Target, a putative GAF sensor protein from Acidobacteriota: MLAASRIDEVRQAVAELAQAAPTARDLMQQMVKALHERMLKYNWVGFYLLEPGADPPVLVLGAFEGAMTPHTRIPLNQGICGAAASSGRTVVVDDVSKDPRYLACSLETKSEIVVPVFVQGKVVGELDIDSHFSSAFTLEHQELVQYCAMLVGTKLEASGR

Starting minibinder: QRRVRLSAAERAELRRLIEQLPDDDLEAIAEYFRERRREAGDPDDPAAGGGSAEELLKAIAEIPEDADDPFLRAMLEMLRRRQ

Folding the sequences together gives this model.
Amino acid sequence: MLAASRIDEVRQAVAELAQAAPTARDLMQQMVKALHERMLKYNWVGFYLLEPGADPPVLVLGAFEGAMTPHTRIPLNQGICGAAASSGRTVVVDDVSKDPRYLACSLETKSEIVVPVFVQGKVVGELDIDSHFSSAFTLEHQELVQYCAMLVGTKLEASGR
Amino acid sequence: QRRVRLSAAERAELRRLIEQLPDDDLEAIAEYFRERRREAGDPDDPAAGGGSAEELLKAIAEIPEDADDPFLRAMLEMLRRRQ
């Protein structure tokens, strides 16, 4: 918990990425790389975006860093990602082995956070981070990840119609 | 298919990376090691008390070089990423 200078440095770094990136797609690509490289506990970092016009709704894997995952398309009724998108709330799981929603793709994952990305008050996607460490997403980390999702939502609003 | 055992050079690299960790990362990786050893059925935790690099490295050194311990490779890969 006592890595406030690390959190502050990463917060500043992602803010600079958001300012400089020409598109939301570029921002998401740079952000997953920065988060994955800078945070020991962020062992897989990825964005899922709602596929426009899909009925039923589905989340489609976009930019990510970490091991390849078989979950490249996630219906909103499945998994922790589905729960976050459906509720519009951040979902934090301190121990995925005890959560029946977890879509098992790696034996090494212990905890997960999923934060919705909003544009004009509507969920358009989410930032998903897996950790090999139990209870990795304390309040300080939740706030950082929520900030990152907000930056992407702001960039999408500015560039997307 | 291949064993995940670290070579002597890789063990030396792991030692160097651990010695350079900030305190918060060191505490995290030490807890990772202990948790994974416990899950592997090793209830005898020789390094329970410390978060120091020396205590972690001593516990790692007690793992025989011919032992199959996939968690040392996972640790090495996580720490390499920060280079």
């Amino acid at each position: 918990m006592l890595a406030a200078s690390r959190i502050d440095e990463v917060r500043q770094a992602v803010a600079e990425l958001a300012q400089a990136a020409p598109t939301a797609r570029d921002l998401m690509q740079q952000m997953v790389k920065a988060l994955h490289e800078r945070m020991l506990k962020y062992n897989w970092v990825g964005f899922y975006l709602l596929e426009p016009g899909a009925d039923p709704p589905v989340l489609v894997l976009g930019a990510f860093e970490g091991a390849m995952t078989p979950h490249t398309r996630i219906p909103l009724n499945q998994g922790i990602c589905g729960a976050a998108a459906s509720s519009g709330r951040t979902v934090v799981v301190d121990d995925v082995s005890k959560d029946p929603r977890y879509l098992a793709c790696s034996l090494e994952t212990k905890s997960e956070i999923v934060v919705p990305v909003f544009v004009q008050g509507k969920v358009v996607g989410e930032l998903d981070i897996d950790s090999h460490f139990s209870s990795a997403f304390t309040l300080e980390h939740q706030e950082l990840v929520q900030y990152c999702a907000m930056l992407v939502g702001t960039k999408l609003e500015a560039s997307g119609r | 298919q291949r064993r995940v055992r670290l070579s002597a050079a890789e063990r030396a690299e792991l030692r160097r990376l651990i010695e350079q960790l900030p305190d918060d990362d060191l505490e995290a990786i030490a807890e990772y090691f202990r948790e994974r050893r416990r899950e592997a059925g090793d209830p005898d935790d020789p390094a329970a008390g410390g978060g120091s690099a020396e205590e972690l490295l001593k516990a790692i050194a007690e793992i025989p070089e011919d032992a199959d311990d996939p968690f040392l490779r996972a640790m090495l890969e996580m720490l390499r990423r920060r280079q």

All structures and effects described here come from computational prediction rather than measurement, and real binding may differ.

## Trial 1

The starting design receives E19R and R82L. Binder Glu19, in helix 1, has no stable contact with the target. Arg82, in the C-terminal loop, rests against target Leu40 and hydrogen-bonds to the backbone of Arg38, but also lies near the positive charge of target Arg6.

The variant is predicted to bind the target more strongly than the starting design, and it becomes the parent sequence. Leu82 gives up the hydrogen bond but keeps the contact with Leu40, while Arg19 stays off the interface. Leucine probably suits this hydrophobic spot and relieves repulsion from Arg6, although neither mutation is tested alone.

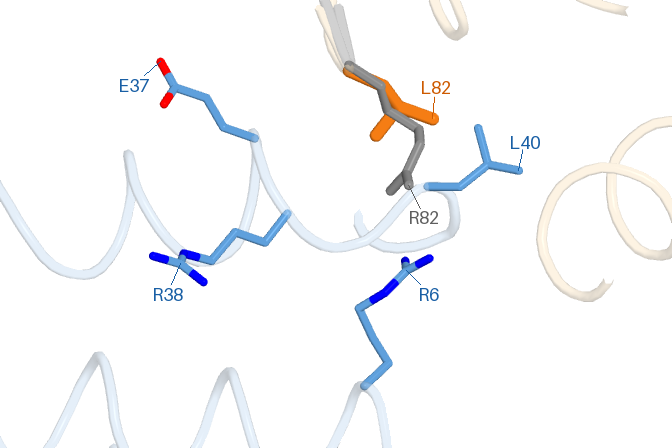
R82L near target Arg6, Glu37, Arg38 and Leu40, with the old side chain in gray, the new one in orange and target residues in blue. The close-ups each come from a single predicted structure, whose polar contacts are dashed; the text follows the consensus of the predictions, so the two can differ.

## Trial 2

Q83R replaces the binder's last residue, a glutamine that makes no lasting contact with the target.

The prediction counts Q83R as a gain for binding, and it is carried forward. Arg83 only grazes target Glu37, but binder Arg81 acquires a hydrogen bond to the backbone of target Tyr42. The benefit may come from better seating of the binder's C-terminal end, perhaps helped by a positive charge near the acidic Glu37.

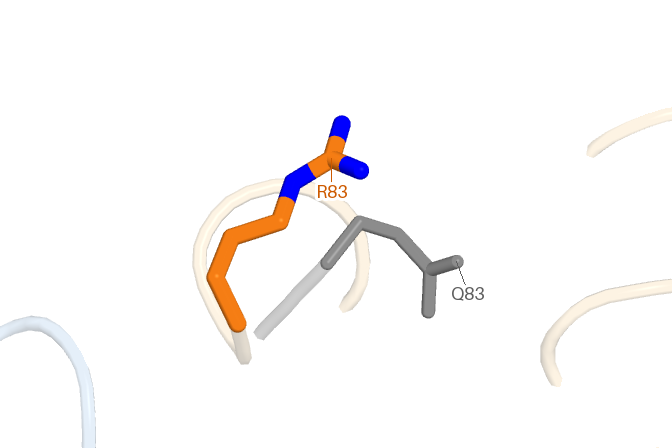
Q83R, with no target residue near enough to be shown.

## Trial 3

This trial combines R11K, L17K, D24E and R36S. Binder Arg11 and Leu17, in helix 1, are off the interface. In helix 2, Asp24 forms a salt bridge with target Arg6. Arg36 hydrogen-bonds to the backbones of target Glu108 and His132, pairs with the charge of Glu108, and lies near Lys110.

With these mutations in place, the binder is expected to hold the target far more loosely, and the parent sequence is retained. Ser36 and both new lysines make no stable contact, and Glu24 leaves Arg6 for a hydrogen bond to target His141. Binder Ala28 now packs against target Phe133, but the salt bridges from Asp25 to target Arg6 and from Glu39 to target Lys110 disappear. Serine is probably too short to replace arginine, and helix 2 appears to lose its polar anchors at both ends. The cost cannot be assigned to any one mutation.

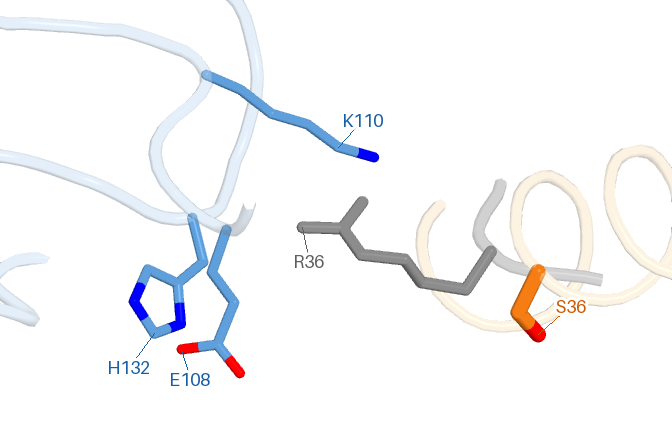
R36S beside target Glu108, Lys110 and His132.

## Trial 4

Q20E and E31R alter the charge at binder Gln20 in helix 1 and Glu31 in helix 2. Neither residue is in steady contact with the target.

The variant is predicted to lose affinity and is set aside. The new side chains also stay off the interface, so the contacts do not explain the loss.

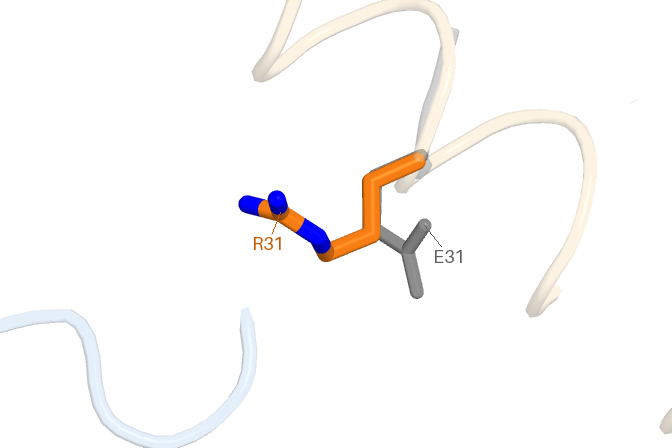
E31R, with no target residue within drawing range.

## Trial 5

D45S, D69A, A74N and E77D are introduced together. Binder Asp45 and Asp69 lie in loops, Ala74 and Glu77 lie in helix 4, and none engages the target.

Predicted affinity is improved, and all four mutations enter the parent sequence. Asn74 hydrogen-bonds to target Glu108 and His132, while the other new residues remain out of contact. The asparagine amide can both donate and accept hydrogen bonds, which suits these polar loop residues in a way that the methyl group of alanine cannot. A74N is thus the most plausible contributor, but it is not isolated from the other mutations, which include the removal of two negative charges.

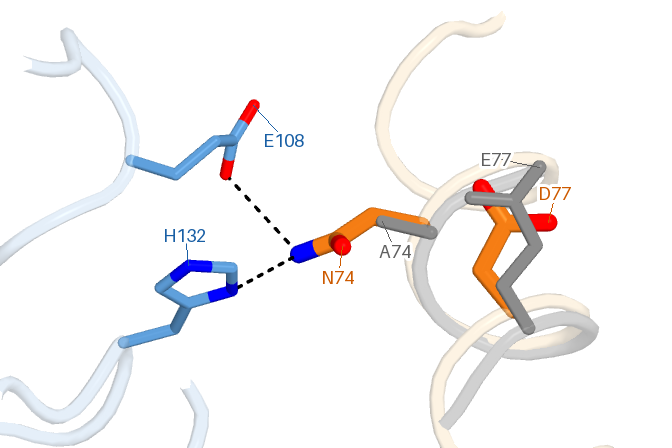
A74N and E77D, shown with target Glu108 and His132.

## Trial 6

K58R exchanges one basic residue for another in binder helix 3, where Lys58 has no persistent target contact.

Against the parent sequence, K58R likely ties on predicted binding, and it is not kept. Arg58 is also off the interface, and preserving the charge there presumably changes little that the target encounters.

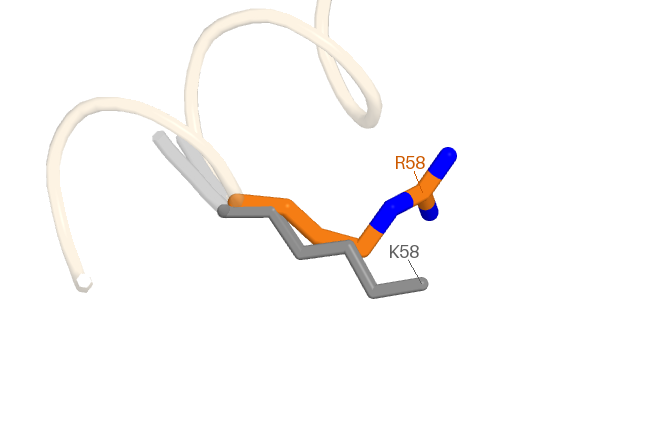
K58R, with no target residue close enough to appear.

## Trial 7

A48P places proline in the loop between binder helices 2 and 3. Ala48 does not contact the target.

The variant is computed to bind about as strongly as the parent sequence, which stays unchanged. Pro48 makes no contact either. Proline restricts the backbone, but this loop apparently accommodates it without consequence for the interface.

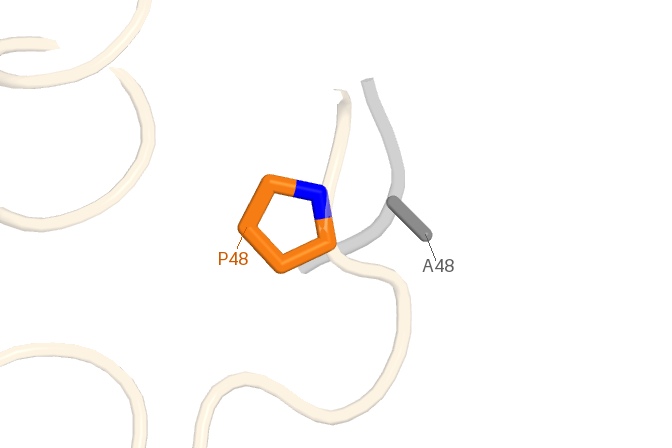
A48P, with no target residue nearby to display.

## Trial 8

I29M is paired with A48P. Binder Ile29, in helix 2, packs against target Leu40, whereas Ala48 lies away from the interface.

The prediction rates this pair as neutral for binding, and neither mutation is retained. Met29 maintains the packing on Leu40, and Pro48 again has no target partner. Since A48P is also neutral alone, position 29 seems to accept either a branched or a flexible hydrophobic side chain of about this size.

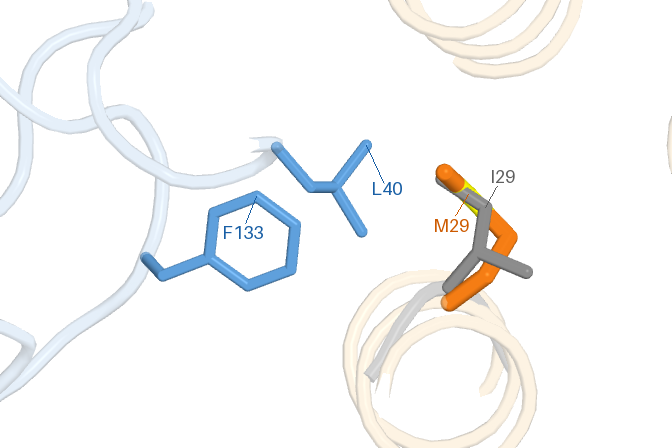
I29M next to target Leu40 and Phe133.

## Trial 9

D25E and E39H modify opposite ends of binder helix 2. Asp25 forms a salt bridge with target Arg6 and lies against Leu40, while Glu39 forms a salt bridge with target Lys110.

Once both mutations are made, modelled binding is much looser, so they are discarded. Glu25 retains the contacts of Asp25, but neighbouring Asp24 loses its salt bridge with Arg6. His39 has no stable contact, and binder Arg36 moves away from Lys110 and loses its hydrogen bond to the His132 backbone. Binder Glu35 takes over the pairing with Lys110 and Tyr32 packs against target His132, apparently without making up the loss. The longer acid at position 25 and the missing charge at position 39 may both contribute.

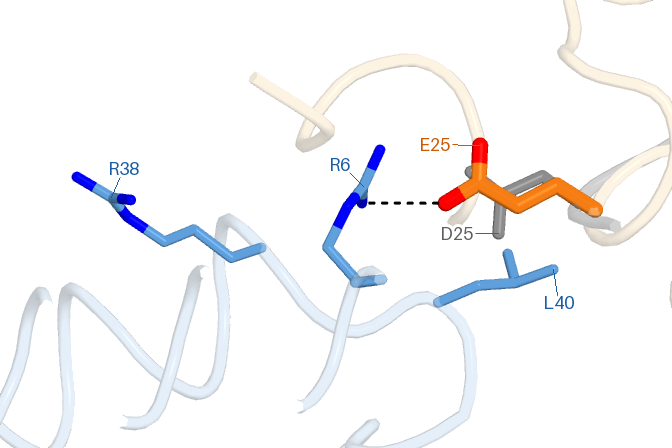
D25E with target Arg6, Arg38 and Leu40.

## Trial 10

The mutations are D25E, E31N, A48E and R83Q. Binder Asp25 contacts target Arg6 and Leu40, while Glu31 and Ala48 have no target partners. In the current parent sequence, Arg83 rests against target Glu37, and their backbones are hydrogen-bonded.

The variant is expected to lose a great deal of affinity and is not pursued. Glu25 still reaches Arg6 and Leu40, but the Asp24 salt bridge again disappears. Asn31, Glu48 and Gln83 make no stable contacts, and binder Arg81 loses hydrogen bonds to target His36 and the Tyr42 backbone. R83Q reverses the gain of trial 2, supporting the idea that Arg83 helps position Arg81. The repeated loss at Asp24 suggests that the extra methylene of Glu25 disturbs the arrangement around Arg6.

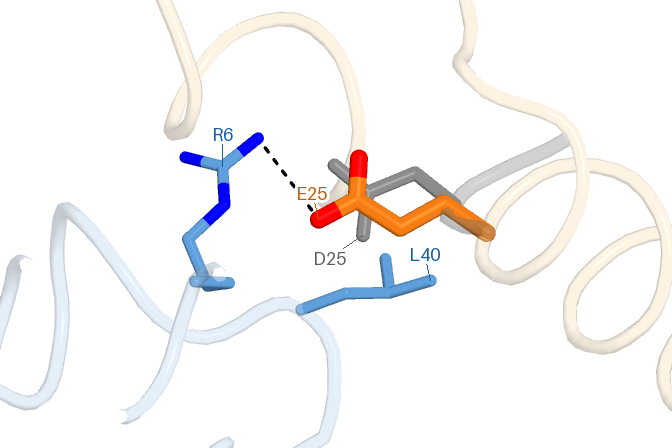
D25E alongside target Arg6 and Leu40.

## Trial 11

D25E is combined with M78F. Binder Asp25 contacts target Arg6 and Leu40, and Met78, in helix 4, packs against target Leu40 and Phe133.

Predicted affinity is severely compromised, and the parent sequence stands. The variant cannot be placed reliably on the target, so no new contacts can be described. A rigid phenyl ring may fit poorly where flexible methionine sits. However, the other variants carrying D25E also fare very badly, so the effect of M78F itself remains uncertain.

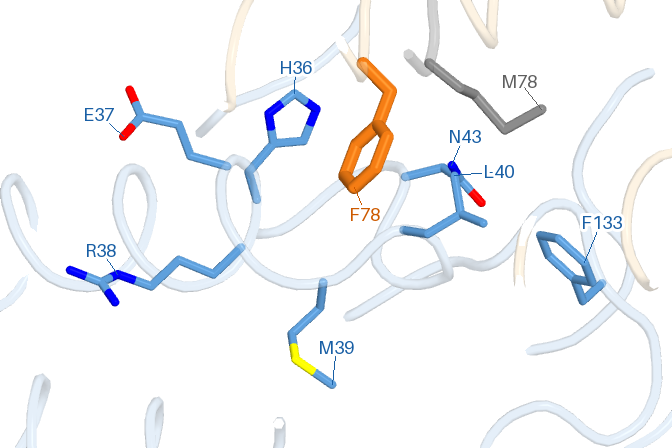
M78F with target His36, Glu37, Arg38, Met39, Leu40, Asn43 and Phe133.

## Trial 12

L79V shortens a hydrophobic side chain in binder helix 4. Leu79 makes only marginal contact with target Leu40.

In the prediction, L79V is roughly level with the parent sequence on binding, and it is left out. Val79 brushes Leu40 in much the same way, although binder Asp25 no longer packs against that residue. Position 79 probably lies at the edge of the hydrophobic contact, where a slightly smaller side chain costs little.

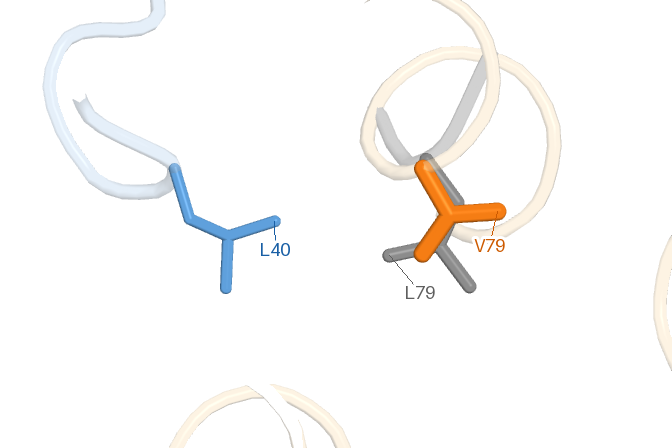
L79V near target Leu40.

## Trial 13

E39R reverses the charge of binder Glu39, the helix 2 residue that forms a salt bridge with target Lys110.

The variant is predicted to bind less strongly than the parent sequence and is dropped. Arg39 lies against Lys110, replacing an attractive pair with neighbouring positive charges. As in trial 9, binder Arg36 leaves Lys110 and loses its hydrogen bond to the His132 backbone. New packing of binder Tyr32 on target His132 and of Asn74 on target Glu108 does not appear to compensate. An acid at position 39 probably both binds Lys110 and offsets its charge, letting Arg36 sit close by.

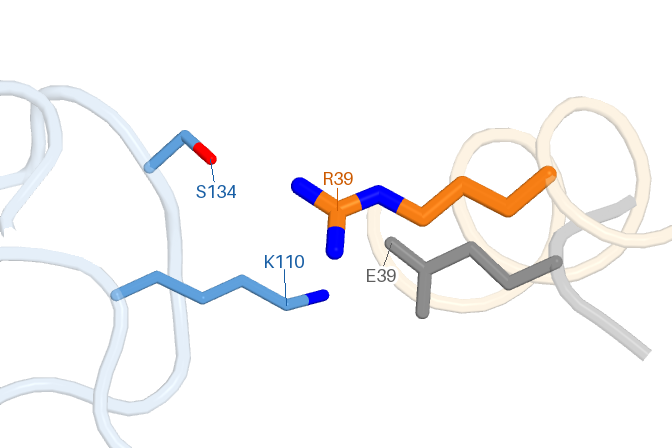
E39R beside target Lys110 and Ser134.

## Trial 14

A28H enlarges a side chain in binder helix 2. Ala28 lightly touches target Leu40, Lys41 and Phe133.

The prediction marks A28H as a setback for binding, and alanine is kept. His28 packs against Lys41 but no longer touches Leu40 or Phe133. A small residue may let the helix lie close to this hydrophobic surface, whereas the larger, polar imidazole seems to offer nothing of equal value.

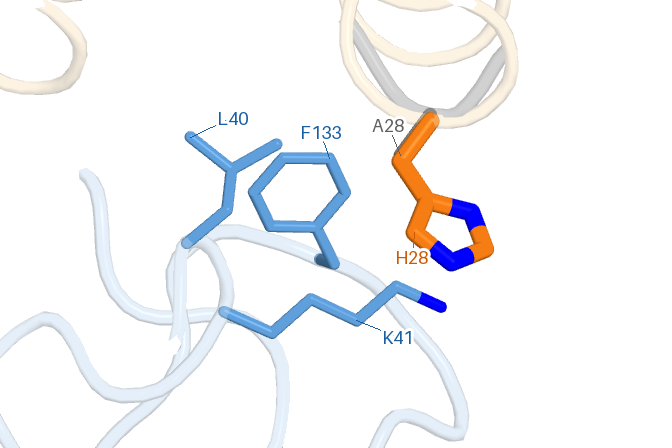
A28H with target Leu40, Lys41 and Phe133.

## Trial 15

M78A trims binder Met78, which packs against target Leu40 and Phe133, to a methyl group.

With alanine at this position, the binder is expected to hold the target more loosely, and the parent sequence is retained. Ala78 only skims target Leu40 and Asn43 and does not reach Phe133. Binder Asp24 also loses its salt bridge with target Arg6, and Asn74 its hydrogen bond to target His132. Methionine likely fills the space between Leu40 and Phe133 and steadies the surrounding polar contacts. Trial 11 gives no evidence that more bulk would help.

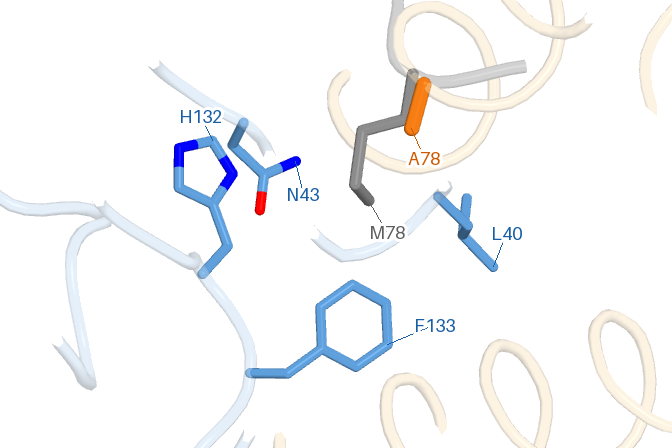
M78A among target Leu40, Asn43, His132 and Phe133.

## Final design

The best design is the variant from trial 5, carrying E19R, D45S, D69A, A74N, E77D, R82L and Q83R. It is predicted to bind far better than the starting design, and its interface is modelled with confidence.

Final sequence: QRRVRLSAAERAELRRLIRQLPDDDLEAIAEYFRERRREAGDPDSPAAGGGSAEELLKAIAEIPEDADAPFLRNMLDMLRRLR

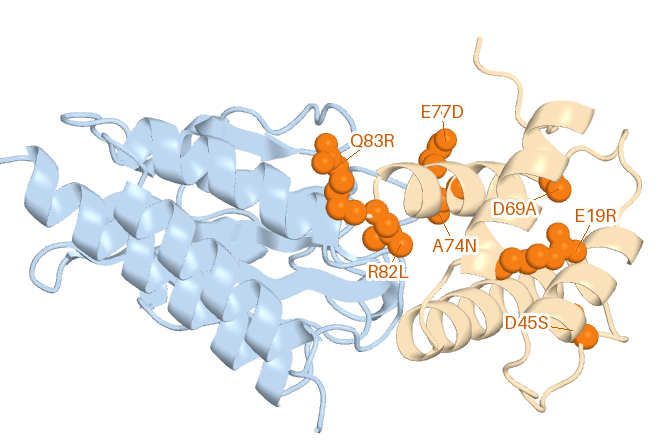
The complete final complex, with the target in pale blue, the binder in pale orange and side chains that differ from the start as orange spheres.

The predictions favor a binder that covers target Leu40 and Phe133 using helices 2 and 4 and the C-terminal loop. Binder Met78 spans both residues, Ile29 and Leu82 pack against Leu40, and Tyr32 packs against Phe133. Position 78 appears to need more hydrophobic bulk than alanine offers, and position 28 does better with alanine than histidine. Methionine at 29 and valine at 79 are tolerated.

Around this core, the predictions favor complementary polar groups. Binder Asp24 and Asp25 pair with target Arg6, and Glu39 pairs with target Lys110. Tyr32, Arg36 and Asn74 supply hydrogen bonds to target Glu108, His132 or both. At the C-terminal end, Arg81 hydrogen-bonds to target His36 and the backbones of His36, Met39, Leu40 and Tyr42, apparently supported by Arg83 resting on target Glu37.

The predictions argue against a positive charge at binder position 39, a return to glutamine at 83, and probably arginine at 82, near target Arg6. Lengthening either aspartate at 24 and 25, or shortening Arg36, also looks risky, although these mutations are seen only in combinations. Positions away from the interface are often tolerant, but changing their charge can still lower predicted affinity.